Designing a minibinder for a SlyX helix

An exposed helix poses an awkward chemical problem: its nonpolar side chains lie in a long, narrow strip, and a partner has to cover them while accommodating the polar and charged groups alongside. Here that helix belongs to the Protein SlyX homolog from Idiomarinaceae, and the partner is a 64-residue minibinder with two helices joined by a loop. All structures and binding outcomes described here are computational estimates, and none has been measured.

Target sequence: MTDFPAESPQNNSYSVLEQRIVDLESQLAFQEDTISELNKLVTAQSQELHRIQKHLVLVAERLQQIPESQDQAAGDERPPHY

Starting binder sequence: SREILRLLDSLAQIIAKSKSDLQEYKRHAEAGGGGGAGDIRAINDLLQWTDELADFVRELQALA

Modelled complex:
């Protein structure tokens, strides 16, 4: 006759630990959702800025069909060249 | 031309809106809204980029 430690609720240590695990999992899920939302918002802004930069390059190209001034080069340092 | 200036003004407004939104996201991240130091650095990089784009718009407006 072998006693199996049954699935019966046999002590408060297991119940407290299980509840603590559930609470930690809930906190992690909430934190992961918050991080994911910020990442989505930042990514959307990056994509919008890329569209704006492409439009600005097109505008700059059209302005170059008007006499090129020596002053315009002084302010252009860091747009991506691609 | 007036068409180019209207486009540049529209782009300037969109850049300003993007900067405002990024500043809002930064405030939420700094208040512990789930962003770490890497998220704040990414937002700061984008904020610097909005400033550079705004400067570029101003230069093009002066040429238009």

Each round makes a mutation in the parent, meaning the best design so far, and compares the result with that parent. The first parent is the starting binder, which cannot be placed on the target with confidence.

1. What does F56->L, in the binder's second helix, do to binding? Prediction: The predicted effect is neutral. Neither the aromatic phenylalanine nor the smaller leucine gives a reliable bound arrangement, so there are no trustworthy contacts to compare. The result says little about what this position prefers in a formed interface, and the parent keeps F56.

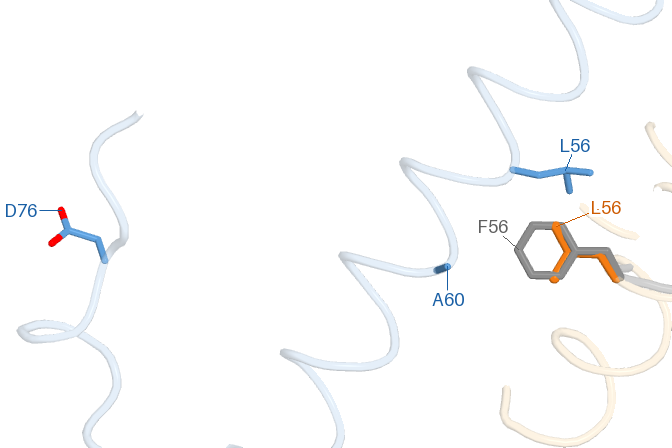
Binder mutation F56->L is shown with the old side chain in gray, the new one in orange, and target residues L56, A60 and D76 in blue. In every panel, a dashed line is a polar contact in that particular model; the discussion ignores those that don't recur across predictions.

2. How does the binder respond to I14->A in its first helix? Prediction: Predicted binding is far stronger. Where the parent has no dependable placement, the variant docks with A14 against target I52. Alanine is small and favors a helix, whereas isoleucine branches close to the backbone, so the mutation may relieve crowding, steady the helix, or both. This variant becomes the parent.

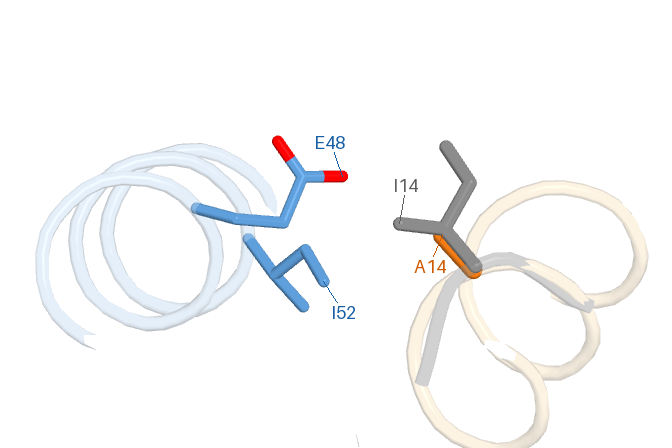
Binder mutation I14->A appears beside target E48 and I52.

3. What follows from I15->M at the next position along? Prediction: The predicted effect is negative. Both isoleucine and methionine rest against target I52, so the contact partner alone does not explain the loss. Possibly the more flexible methionine fits less snugly or costs more to hold still. The parent retains I15.

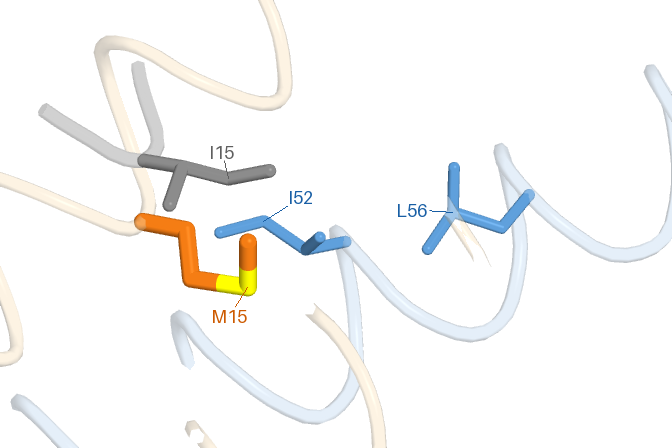
Binder mutation I15->M is drawn with target I52 and L56.

4. How does H28->I, late in the first helix, compare with the parent? Prediction: Predicted binding is stronger. Neither residue holds a steady contact with the target at this stage. Elsewhere, binder Y25 gains a contact with target Q45, while binder L46 loses one with target V42. The benefit therefore seems indirect, perhaps because a nonpolar side chain in place of histidine adjusts how the binder's helices settle. I28 is carried forward.

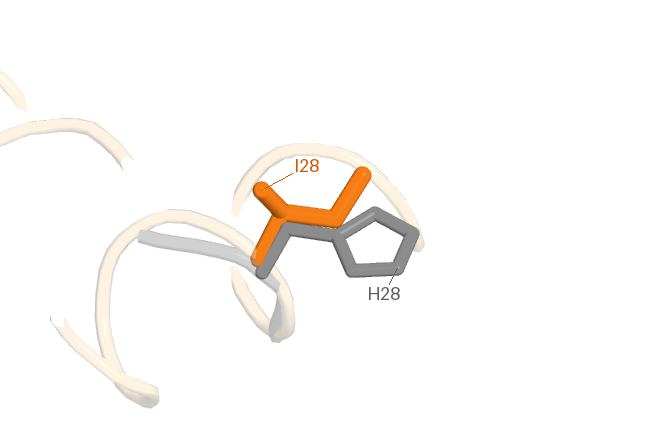
Binder mutation H28->I is shown with the old binder laid onto the new pose and no target residue near enough to draw.

5. Does G36->A, in the connecting loop, make a difference? Prediction: Predicted binding is essentially unchanged. Alanine adds a methyl group and restricts the backbone, but this position has no lasting contact with the target in either form. The added group apparently has nothing to engage, and G36 stays.

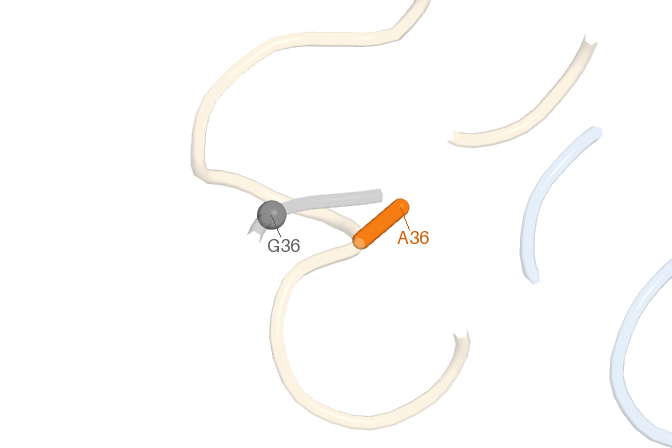
Binder mutation G36->A is shown in the loop, with no target residue close enough to include.

6. What is the effect of W49->F in the second helix? Prediction: There is little predicted change. Binder W49 lies against target L49 and H50 and forms a hydrogen bond with target Q53. Phenylalanine cannot make that bond, but it touches the same residues, and binder S18 picks up a contact with target L49. An aromatic surface seems sufficient here, with the hydrogen bond either dispensable or compensated. The parent keeps W49.

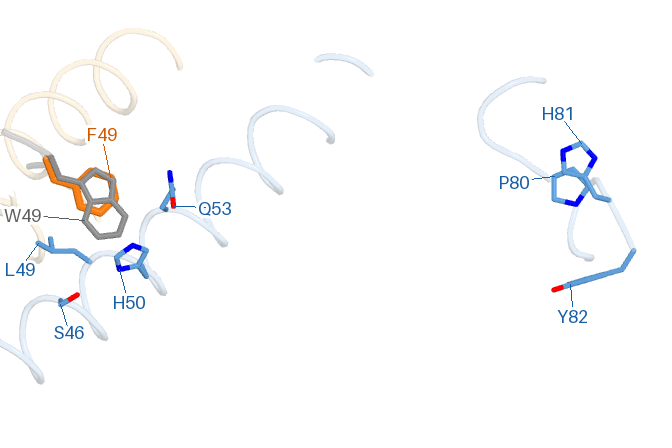
Binder mutation W49->F is shown among target residues including S46, L49, H50 and Q53.

7. What happens with A14->Q in the first helix? Prediction: Predicted binding stays about level. Glutamine meets target I52 just as alanine does, despite being longer and polar. Small size alone is thus unlikely to explain round 2. Alanine and glutamine both suit helices and lack a branch near the backbone, which may be what matters. A14 remains in the parent.

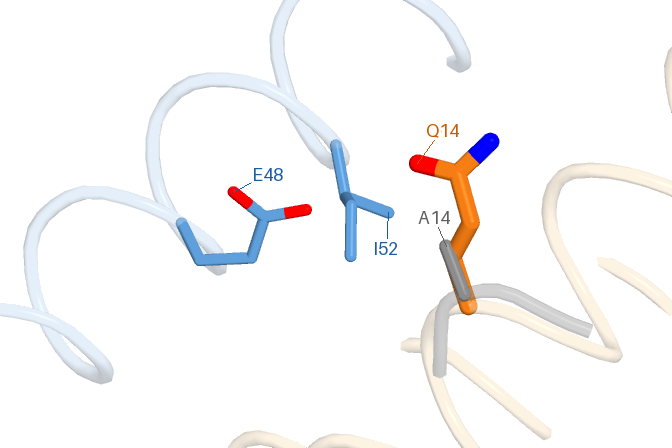
Binder mutation A14->Q is drawn next to target E48 and I52.

8. How does T50->V in the second helix fare? Prediction: The predicted effect is negligible. Valine has nearly the shape of threonine, with a methyl group in place of the hydroxyl, and both sit against target L49. This contact appears to depend more on shape than on polarity. T50 is retained.

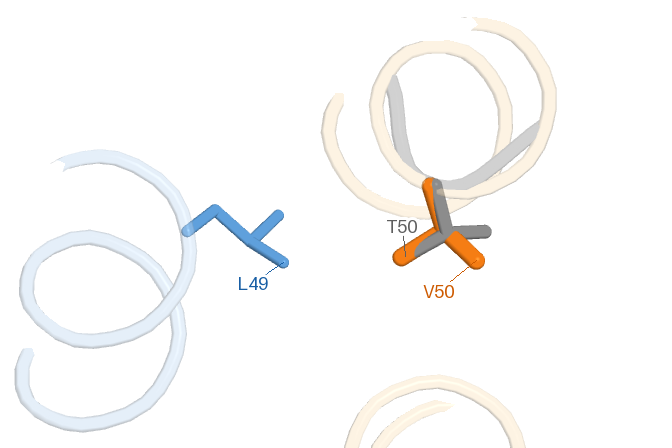
Binder mutation T50->V appears with target L49.

9. Does E52->D, also in the second helix, alter binding? Prediction: Binding is predicted to be much the same. Binder E52 only grazes H81 near the end of the target chain, and the shorter aspartate keeps no regular target contact. The negative charge is preserved, and the lost touch probably contributes little. The parent keeps E52.

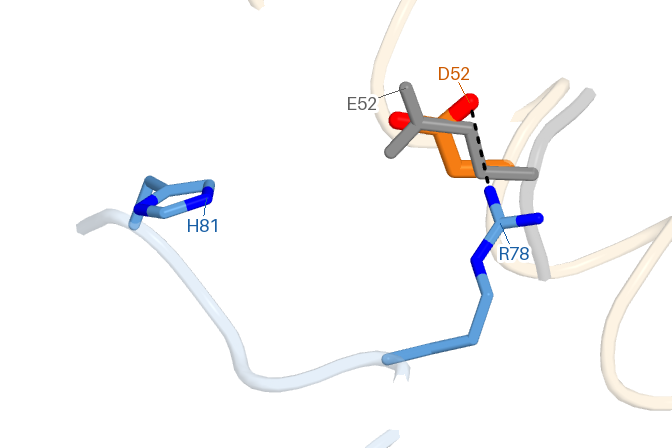
Binder mutation E52->D is shown with target R78 and H81.

10. What does A14->Y do in the first helix? Prediction: Predicted binding is weaker. Tyrosine maintains the contact with target I52 and adds a hydrogen bond to target E48, so the contacts alone do not account for the decline. Like the original isoleucine, it is bulky near the backbone and less favorable to a helix than alanine, and those costs may outweigh the new bond. A14 stays.

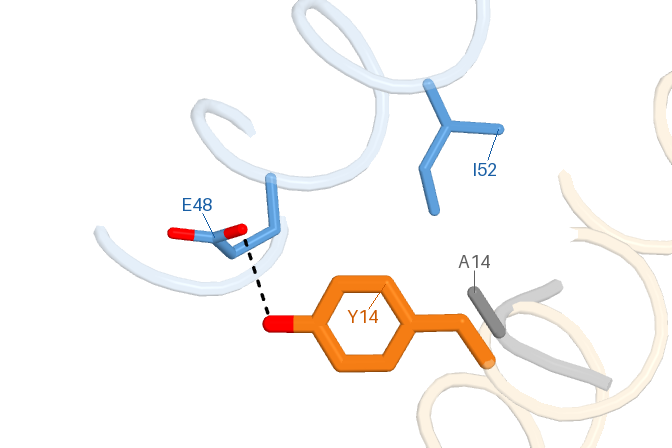
Binder mutation A14->Y is pictured alongside target E48 and I52.

11. What comes of G32->I at the end of the first helix? Prediction: The predicted effect is positive. Glycine has no side chain to offer and makes no steady target contact, whereas isoleucine reaches target T34 and I35. This plausibly extends the buried surface along the target helix, and replacing glycine may also firm up the binder's own helix. The variant becomes the parent, with A14, I28 and I32.

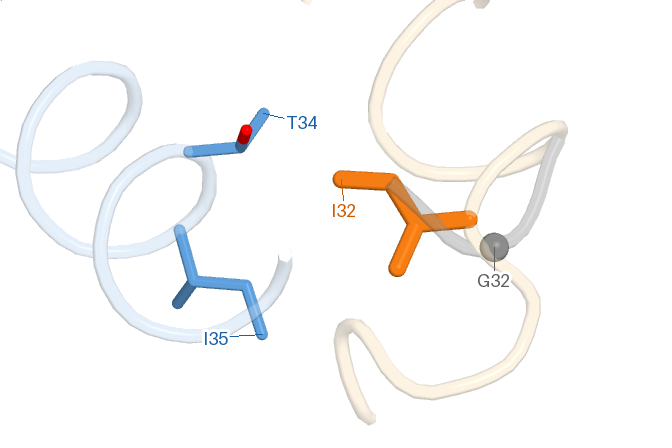
Binder mutation G32->I is drawn with target T34 and I35.

12. How does this parent respond to I28->V, a turn earlier in the same helix? Prediction: Predicted binding hardly moves. In the current parent, I28 does contact target L38, while the shorter valine merely brushes target T34. Giving up the L38 contact at no clear cost fits the idea from round 4 that a branched nonpolar residue here helps indirectly. I28 is kept.

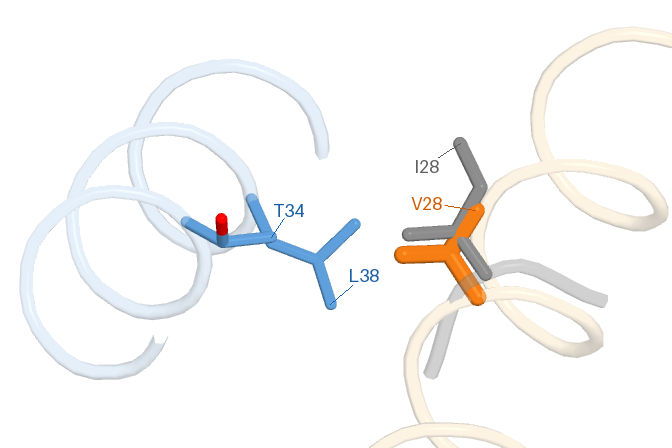
Binder mutation I28->V appears near target T34 and L38.

13. What is the result of L53->Q in the second helix? Prediction: Predicted binding is far weaker. Binder L53 nestles among target L49, Q53 and L56, but glutamine keeps only the contact with target Q53. Binder L46 and T50 also lose hold of target L49, and binder W49 loses its hydrogen bond to target Q53, although binder S18 gains a contact with target L49. A polar amide probably cannot replace leucine between the target's leucines, and the disturbance seems to spread along the helix. L53 stays.

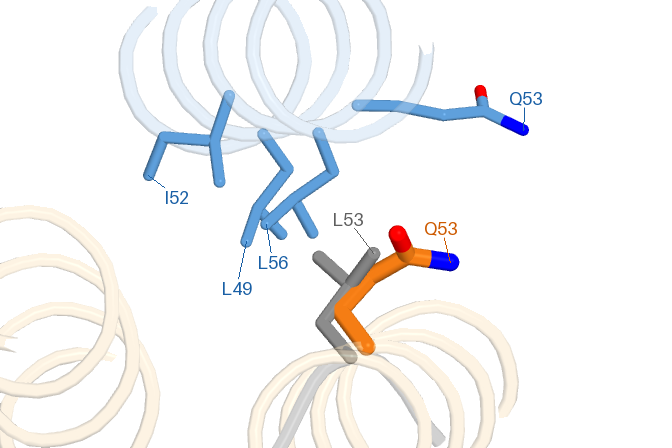
Binder mutation L53->Q is shown amid target L49, I52, Q53 and L56.

14. Does D21->L in the first helix change the picture? Prediction: The predicted effect is about neutral. Aspartate forms a hydrogen bond with target Q45, while leucine leans against that residue, and binder Y25 loses its own contact with it. Glutamine offers both an amide and a short hydrocarbon stretch, so the polar and nonpolar arrangements may be a roughly even trade. The parent retains D21.

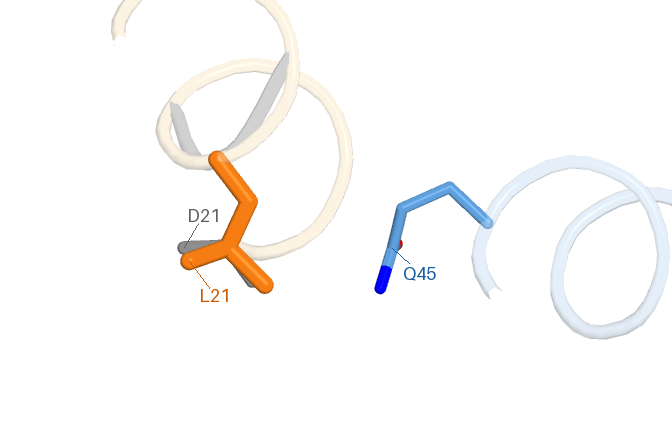
Binder mutation D21->L is shown with target Q45, the old binder being laid onto the new pose.

15. How does Y25->R in the first helix compare? Prediction: The predicted effect is strongly negative. Tyrosine spreads across target L38, L41, V42 and Q45, whereas arginine touches only L41. Binder D21 loses its hydrogen bond to target Q45 and binder I32 parts from target I35, while binder L46 gains a contact with target V42. A flexible, charged side chain is likely a poor substitute for a broad ring on this mostly nonpolar patch. Y25 is kept.

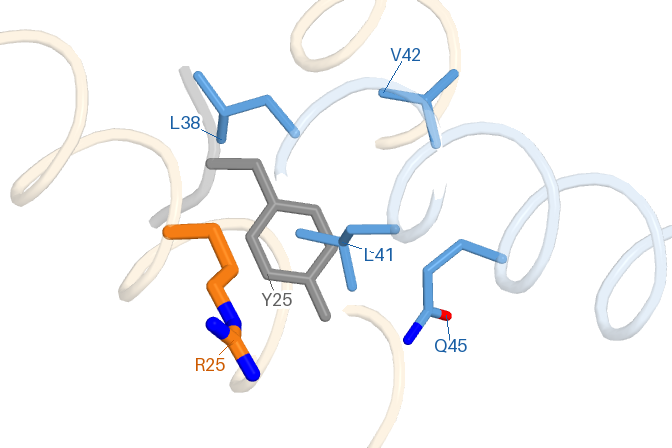
Binder mutation Y25->R is drawn with target L38, L41, V42 and Q45.

16. What does S18->D do in the middle of the first helix? Prediction: Binding is predicted to be weaker. Aspartate preserves serine's hydrogen bond to target Q45 and presses against target Q45 and L49, but it brings a negative charge close to target E48. Binder A14 loses contact with target I52, and binder D21 and Y25 lose their interactions with target Q45. Charge repulsion, perhaps with some crowding, is a reasonable explanation. S18 remains.

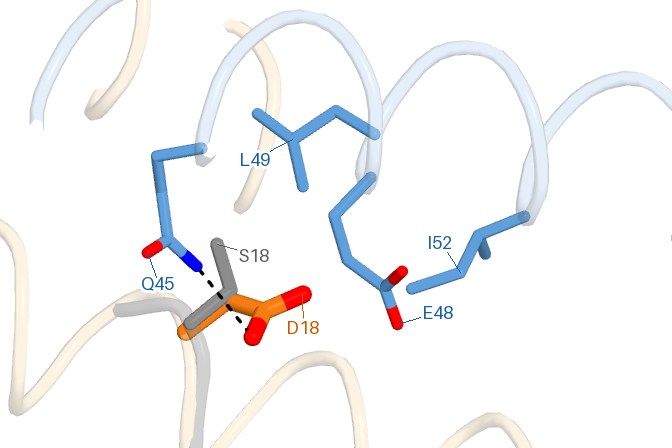
Binder mutation S18->D appears with target Q45, E48, L49 and I52.

The best design overall is the parent from round 11, which carries I14->A + H28->I + G32->I. Its predicted binding is far stronger than that of the starting binder, and its interface is modelled with confidence.

Final binder sequence: SREILRLLDSLAQAIAKSKSDLQEYKRIAEAIGGGGAGDIRAINDLLQWTDELADFVRELQALA

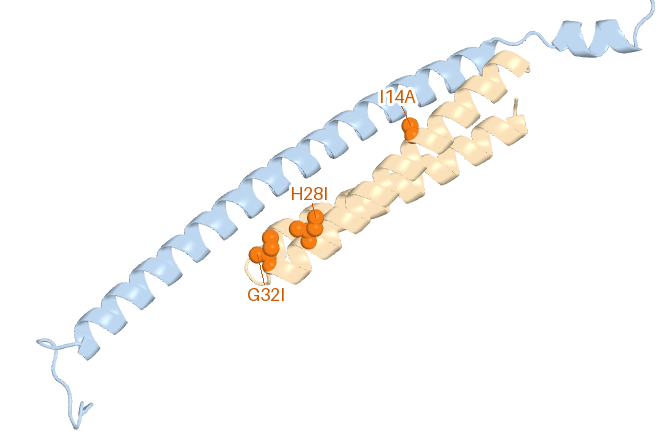
The whole final complex is shown with the target in pale blue, the binder in pale orange, and the side chains that differ from the start as orange spheres.

For this target, the predictions favor a pair of helices that covers the nonpolar strip from target I35 to L63. The clearest anchors are binder Y25, an aromatic ring over target L38, L41 and V42, and binder L53, an aliphatic side chain between target L49 and L56. Binder I32 extends the cover to target T34 and I35. Toward the other end, binder I4, L7, L8, L11, F56, V57 and L60 line the stretch from target I52 to L63, although no round tests their individual contributions in a docked parent.

Near target I52, the predictions favor alanine or glutamine at binder position 14 and isoleucine over methionine at position 15. A small, neutral serine suits binder position 18, and either isoleucine or valine suits position 28. There is latitude elsewhere on the binder: tryptophan or phenylalanine at 49, threonine or valine at 50, aspartate or leucine at 21, and conservative changes at 36 and 52.

The choices to avoid on the binder, according to the predictions, are arginine in place of the ring at 25, a polar amide at 53, isoleucine or tyrosine at 14, and a negative charge at 18 beside target E48. Overall, they favor well-fitted nonpolar cover of the target helix over the addition or preservation of any single hydrogen bond tested here.